The target is a polyketide cyclase / dehydrase and lipid transport protein from Actinomycetes.

Target sequence: MAKSYASAVVAATAERVWQVVRDFNGLPGWHPAIASSVIEDNRPSAEVGCVRYLTMRDGGSVRERLTVLDDLDKSYTYEMLEGPFPVRGYLATVRVFAITETDQAFVEWYAHYDAEGADEPDLDKTFSAGVFATGLTGLSRSMNG

Starting minibinder sequence: EELEKLTREELEELFIEAVKELREKYPKDKKAQFKLFIAYFRFFEADNDREERIETLRKLLKQ

Folding the sequences together gives this model.
């Protein structure tokens, strides 16, 4: 069992940030490495069980299923159904917290997965830095830029 | 070659085309596909500097 994690403070309210990230189909609007997203079978993007088909600019693709959407806790969880990563049981969460002192948001993005030990360092760096941290930087820029 | 003269946008386009070619060349090689995704996400990291992008692209073009 491995875990990859990133977090950031975003200079916007937790509610504003949550309204952006809760759109499961909206990832390309803020994540700089994601070129497109479509929800398979024309399902609503906030419906638990829907699948997003993500495409990168180089033609790579990933399919991910929304497993939890919790508006009270401002979190969603998804699983990877298909992708180029040598992982099993990949389950990821985006969570938004209000920082009451500053009225800004603290956003976490993390995943748990099983992988071969030899692959874990590359997987951890790719998910934590390449996917999660890069995405959170893009989110912050989209809210304030 | 003269990658140092390219704009950021030109580097991105060249990188994307290079990865796309390699992805098509080895479509069933899962290890190669994984390595290509590592390179892709590394290239677009927010903190990745220009010299690192050029070096990543040089390594890719040697393939």
């Amino acid at each position: 069992m491995a875990k990859s994690y990133a977090s950031a403070v975003v200079a916007a309210t937790a509610e504003r940030v949550w309204q952006v990230v809760r759109d499961f189909n909206g990832l390309p609007g803020w994540h700089p490495a994601i070129a497109s997203s479509v929800i398979e079978d024309n399902r609503p993007s906030a419906e638990v069980g829907c699948v997003r088909y993500l495409t990168m600019r180089d033609g790579g693709s990933v399919r991910e299923r929304l497993t939890v959407l919790d508006d009270l806790d401002k979190s969603y969880t998804y699983e990877m159904l298909e992708g180029p990563f040598p992982v099993r049981g990949y389950l990821a969460t985006v969570r938004v917290f209000a920082i009451t002192e500053t009225d800004q948001a603290f956003v976490e993005w993390y995943a748990h997965y099983d992988a071969e030990g030899a692959d874990e360092p590359d997987l951890d760096k790719t998910f934590s830095a390449g996917v999660f941290a890069t995405g959170l930087t893009g989110l912050s820029r989209s809210m304030n830029g | 070659e003269e990658l140092e003269k390219l704009t950021r946008e030109e580097l991105e386009e060249l990188f994307i085309e290079a990865v796309k070619e390699l992805r098509e060349k080895y479509p069933k090689d899962k290890k190669a596909q994984f390595k290509l995704f590592i390179a892709y996400f590394r290239f677009f990291e927010a903190d990745n500097d220009r010299e690192e992008r050029i070096e990543t692209l040089r390594k890719l073009l040697k393939q």

All structures and binding changes described here are computed predictions, not laboratory measurements.

In step 1, the predicted effect of F to L at binder position 44 is unfavorable for binding. F44, on helix 2, rests against target A33, which the smaller leucine scarcely reaches. Binder Y40 also loses its packing and backbone hydrogen bond with A33, so the substitution appears to loosen this patch. The starting sequence remains the working design.

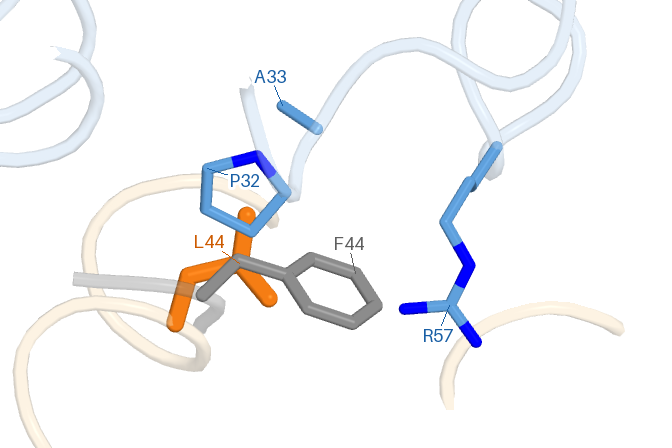
F to L at position 44 is shown near target P32, A33 and R57, with the old side chain gray, the new one orange and target residues blue. These views use one predicted model apiece and draw its polar contacts as dashes; the text goes by what most predictions agree on, which may be fewer bonds.

When step 2 introduces A to E at position 46, predicted binding holds steady. This helix 2 residue trades packing against target T137 for a salt bridge with R141. The pose shifts, however, and binder E12 loses its bridge to target R57, which may cancel the gain. A46 stays.

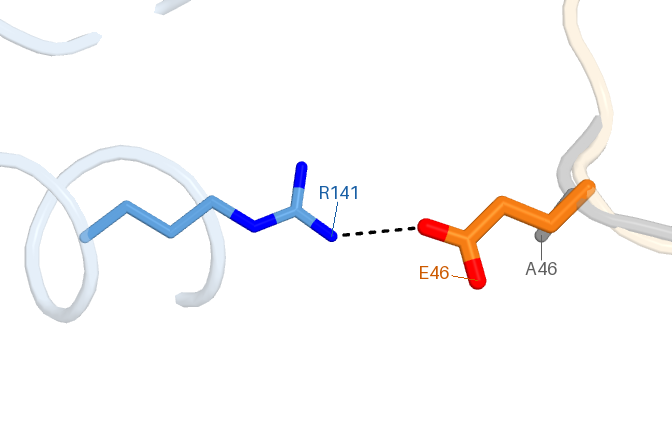
A to E at position 46 is shown near target R141, with the old binder overlaid on the new pose.

Relative to the working design, Y to W at position 40 in step 3 is expected to bind about the same. Y40, on helix 2, hydrogen bonds to the backbone of target A33 and R57 and lies against A33, M56, R57 and D58. Tryptophan keeps only the packing with R57 and D58. New contacts in a shifted pose, including a hydrogen bond from binder R23 to the target D58 backbone, may compensate. Y40 is retained.

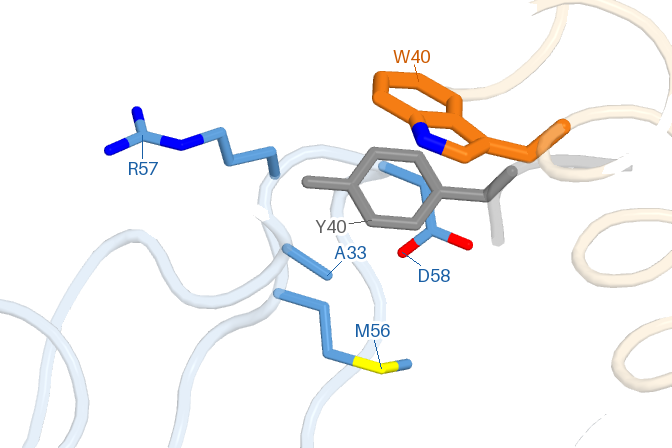
Y to W at position 40 is shown with target A33, M56, R57 and D58.

For step 4, E to N at position 45, the prediction is unchanged binding. E45, on helix 2, touches target A129 and G130, whereas asparagine finds no lasting partner. The binder shifts and gains contacts with target P84 and F85, so the original packing seems replaceable. E45 stays.

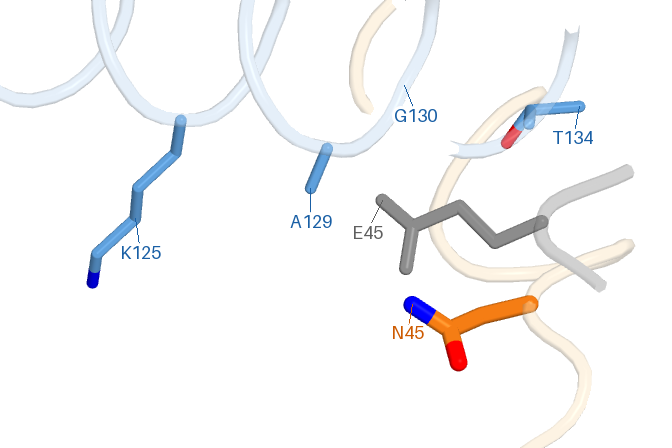
E to N at position 45 is shown with target K125, A129, G130 and T134.

With K to R at position 31 in step 5, the binder is predicted to outperform the working design by a wide margin. Lysine at this helix 2 site makes no stable target contact, but arginine forms a salt bridge with target D119, plausibly through its longer reach and broad guanidinium group. Binder D47 also gains a bridge to target R141. R31 enters the working design.

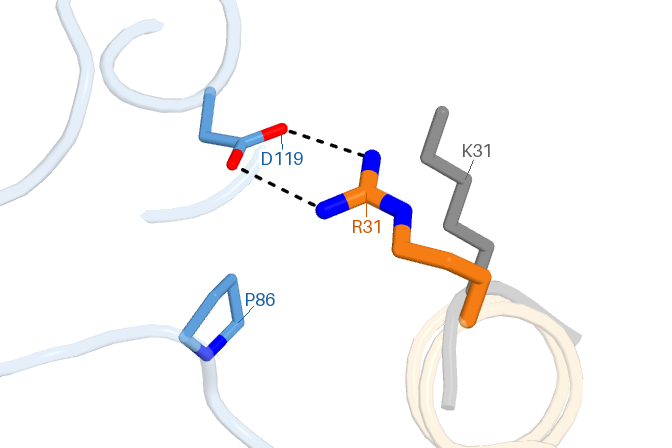
K to R at position 31 is shown with target P86 and D119.

In step 6, the computed effect of F to Y at position 37 is neutral. F37, on helix 2, sits in a largely nonpolar patch formed by target M56, G60, V62, P84 and F85. Tyrosine adds a hydrogen bond to the target S61 backbone but gives up V62, apparently an even exchange. It is not adopted.

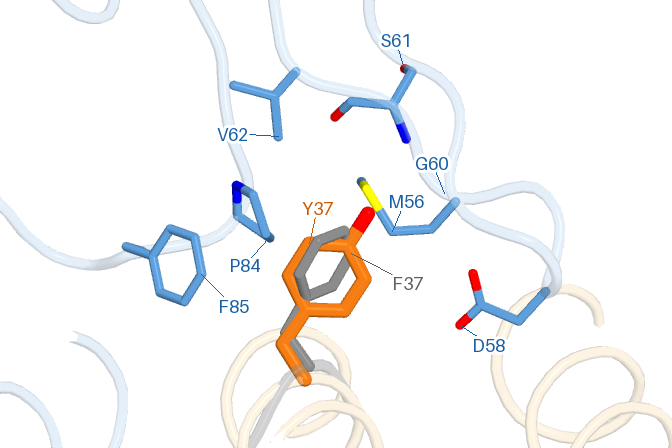
F to Y at position 37 is shown with target M56, G60, S61, V62, P84 and F85.

When step 7 introduces R to W at position 31, predicted binding declines sharply. The binder can no longer be placed reliably on the target. Tryptophan is bulky and uncharged and cannot reproduce the salt bridge to target D119, which suggests that this bridge is an anchor. R31 stays.

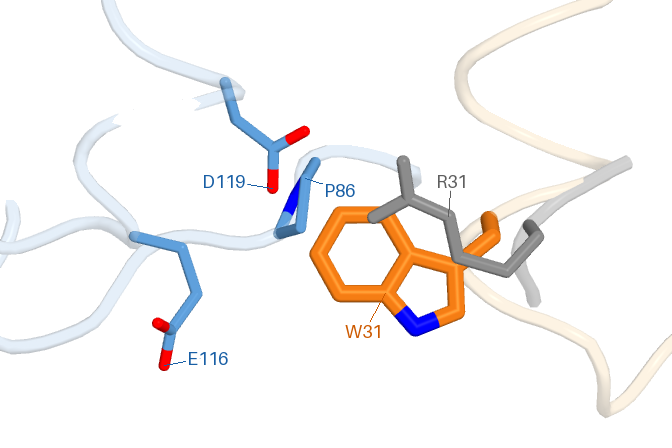
R to W at position 31 is shown with target P86, E116 and D119.

Compared with the working design, R to S at position 23 in step 8 is expected to bind far worse. R23 extends from helix 1 to pair with target D58 and lie against G60. With serine the bound arrangement becomes uncertain, probably because so short a side chain can neither bridge to this loop nor cover it. R23 is retained.

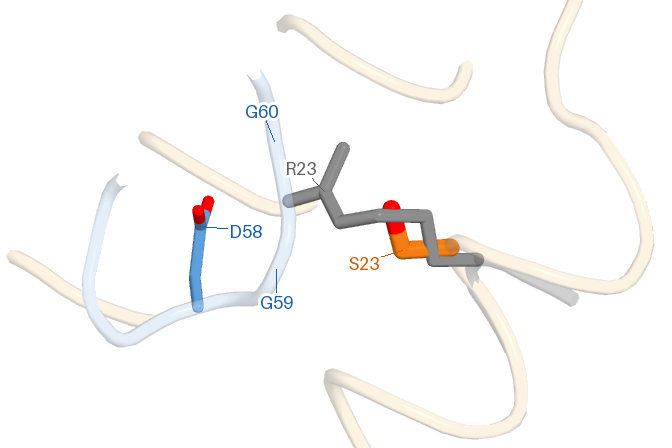
R to S at position 23 is shown with target D58, G59 and G60.

For step 9, F to M at position 37 together with F to M at position 44, the prediction is improved binding. M37 keeps the contacts with target M56, G60, P84 and F85 but loses V62, while M44 keeps target A33 and loses P32 and R57. These contacts do not explain the gain, although flexible methionines may settle more easily than rigid rings. Neither substitution can be credited alone, and both are carried forward.

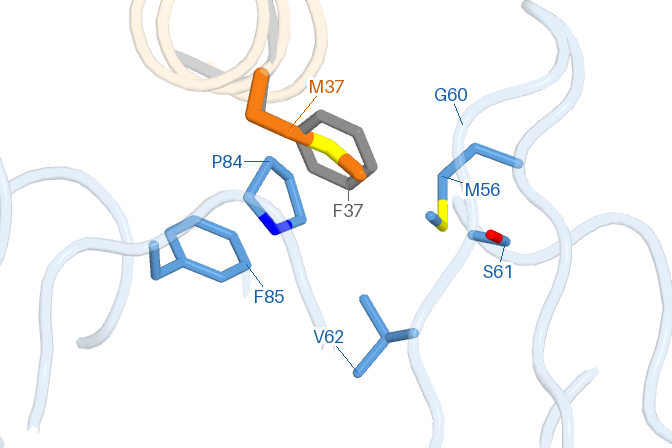
F to M at position 37 is shown with target M56, G60, V62, P84 and F85.

With R to P at position 31 and M to Q at position 44 in step 10, the binder is predicted to fall far short of the working design. Proline removes the bridge to target D119 and may distort helix 2. The polar glutamine leaves target A33 and only grazes R57. Either loss could matter, and both substitutions are discarded.

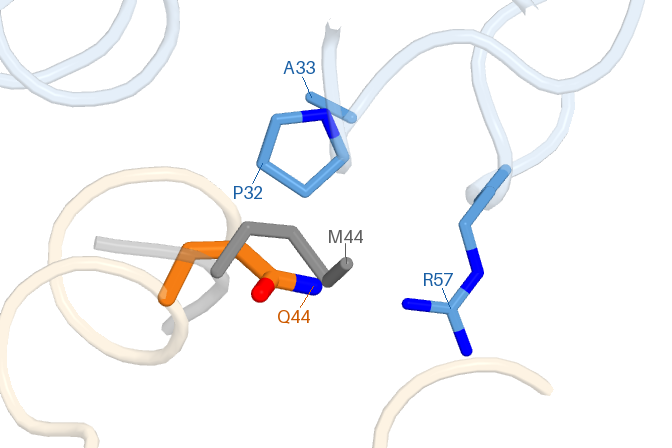
M to Q at position 44 is shown with target P32, A33 and R57.

In step 11, the modelled effect of I to V at position 38 with F to Y at position 41 is strongly unfavorable. Both sit on helix 2. V38 still touches target D122, while Y41 keeps target T126, G130 and V131 but loses A33 and M56. Binder Y40 also loses its hydrogen bond to A33. The added hydroxyl may suit this nonpolar site poorly, though this step cannot separate the substitutions. Neither is kept.

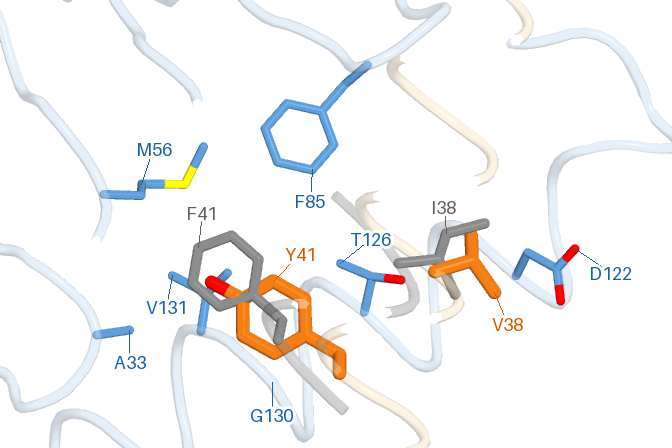
F to Y at position 41 and I to V at position 38 are shown with target A33, M56, D122, T126, G130 and V131.

When step 12 introduces V to S at position 19, predicted binding improves. Valine on helix 1 merely rests against target D58, whereas serine keeps that contact and adds a hydrogen bond. A small hydroxyl-bearing side chain is likely a better neighbor for a carboxylate. S19 joins the working design.

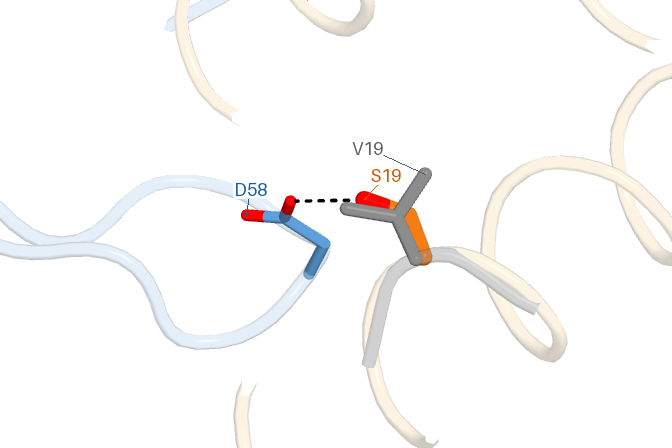
V to S at position 19 is shown with target D58.

Relative to the working design, S to L at position 19 in step 13 is expected to bind much worse. Leucine still contacts target D58, but the hydrogen bond is gone. Its nonpolar bulk may also crowd the charged group and shield it from water. S19 stays.

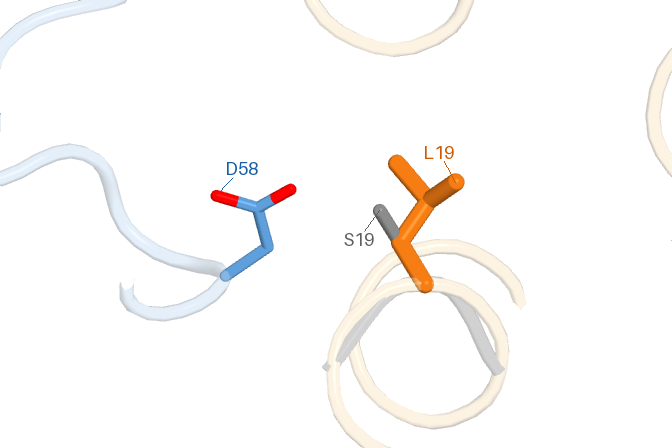
S to L at position 19 is shown with target D58.

For step 14, D to E at position 47, the prediction is unchanged binding. Either acid forms a salt bridge from this binder loop to target R141, so charge appears to matter more than length. D47 is retained.

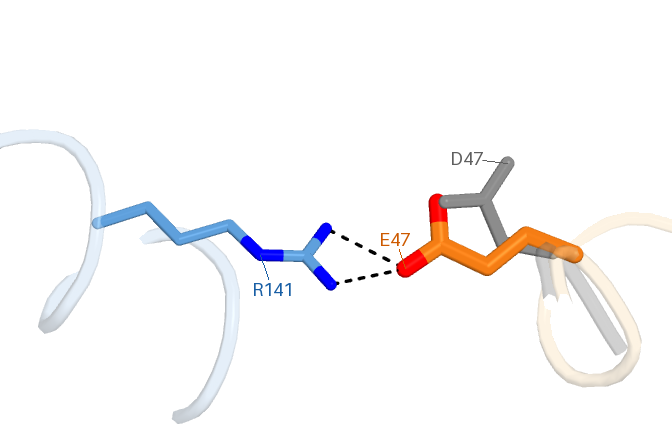
D to E at position 47 is shown with target R141.

With R to L at position 23 and E to K at position 24 in step 15, the binder is predicted to match the working design. Leucine gives up the bridge to target D58 and the contact with G60 but lies against D58 and G59. Neither residue at position 24, also on helix 1, engages the target consistently. The pair is not adopted.

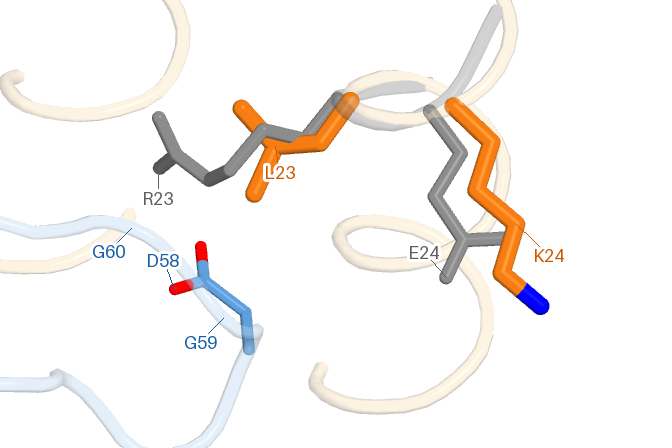
R to L at position 23 and E to K at position 24 are shown with target D58, G59 and G60.

In step 16, the computed effect of F to L at position 34 with E to I at position 45 is unfavorable. F34, on helix 2, spans target F85, P86 and L123, and leucine exchanges L123 for P84. I45 adds target G130 to the existing contact with A129. The bridges to target D119 and R141 both disappear, as does the packing of binder I38 against target D122. These losses may explain the decline but cannot be assigned to either substitution. Both are dropped.

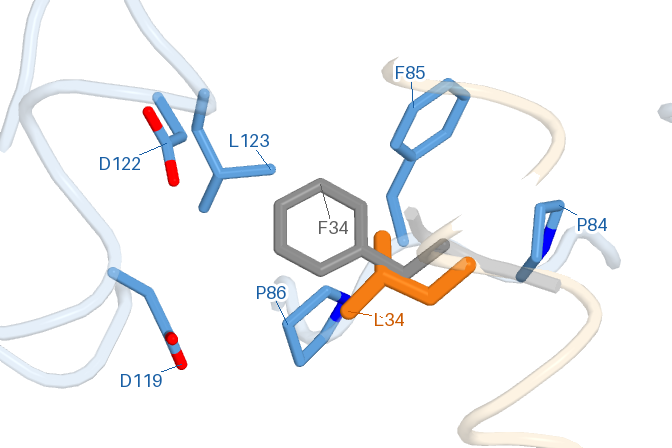
F to L at position 34 is shown with target P84, F85, P86, D119, D122 and L123.

When step 17 introduces R to L at position 23 alone, predicted binding holds steady. Leucine only packs against target D58, so the salt bridge is dispensable in this design. Leucine may provide bulk that serine lacks in step 8, or binder S19, acquired since then, may now satisfy D58. R23 stays.

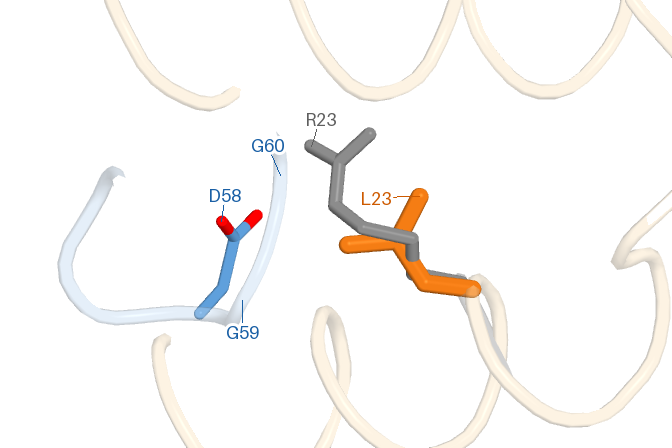
R to L at position 23 is shown with target D58, G59 and G60.

Compared with the working design, L to Y at position 14 with R to L at position 23 in step 18 is expected to bind about the same. Position 14 on helix 1 has no persistent target contact with either side chain, and L23 again replaces the arginine contacts with packing against target D58. The tyrosine appears to add nothing, and neither substitution is kept.

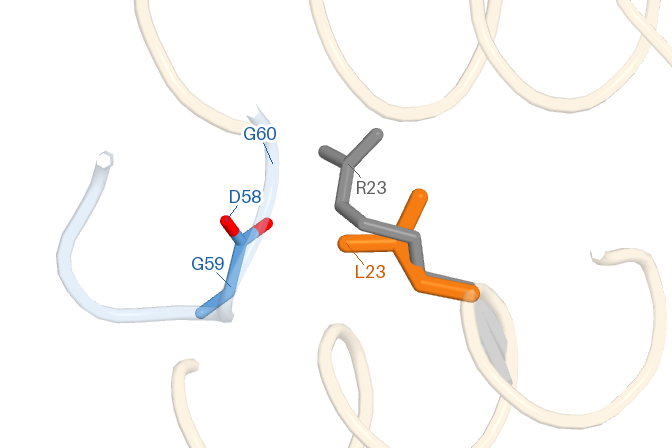
R to L at position 23 is shown beside target D58, G59 and G60.

For step 19, I to V at position 38 alone, the prediction is unchanged binding. Both side chains touch target D122, and I38 stays. This points to tyrosine at position 41 as the likely cause of the large loss in step 11, although the backgrounds differ at position 19.

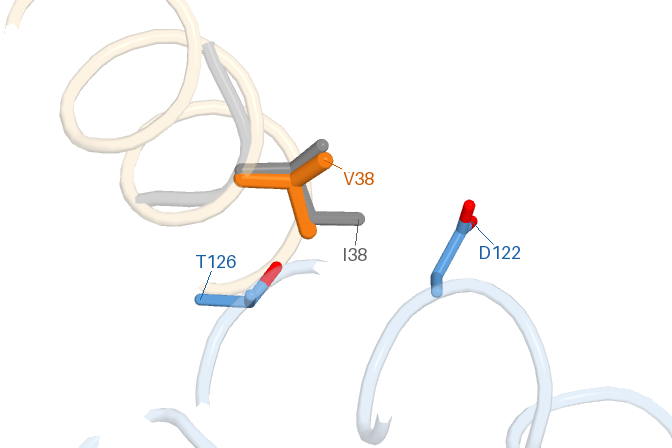
I to V at position 38 is shown with target D122 and T126.

The best design overall carries V to S at position 19, K to R at position 31, and F to M at positions 37 and 44. It is predicted to bind far better than the starting design, and its interface is modelled with confidence.

Final sequence: EELEKLTREELEELFIEASKELREKYPKDKRAQFKLMIAYFRFMEADNDREERIETLRKLLKQ

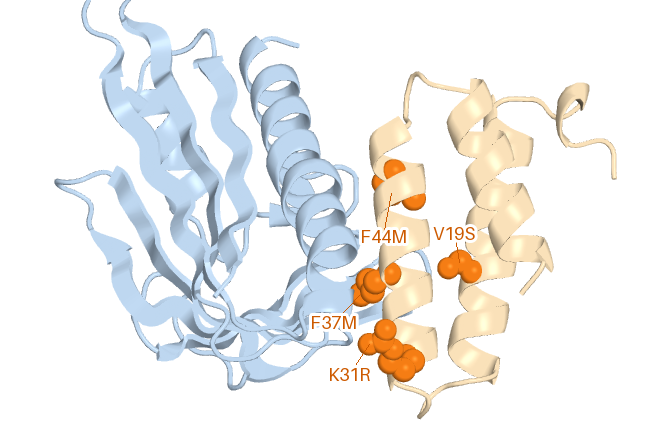
The final complex is shown with the target pale blue, the binder pale orange and the side chains that differ from the start as orange spheres.

Against this target, the predictions favor a nonpolar face on binder helix 2 flanked by salt bridges. Binder F34 and M37 cover the region around target F85, F41 reaches from target A33 and M56 to T126, G130 and V131, and M44 rests on target A33. Binder Y40 hydrogen bonds to the target backbone, though tryptophan is tolerated. Methionines at positions 37 and 44 are favored as a pair, and position 41 appears to need its ring without a hydroxyl. At the flanks, the favored design has arginine at position 31 for target D119 and either acid at position 47 for target R141. On helix 1, target D58 is best met by a small hydrogen bond donor at position 19 and a sizeable side chain, arginine or leucine, at position 23.

The predictions disfavor leucine at position 19 or 44, serine at position 23, tryptophan at position 31 and probably tyrosine at position 41. They also disfavor binder P31 with Q44 and L34 with I45, both combinations that break the bridge to target D119.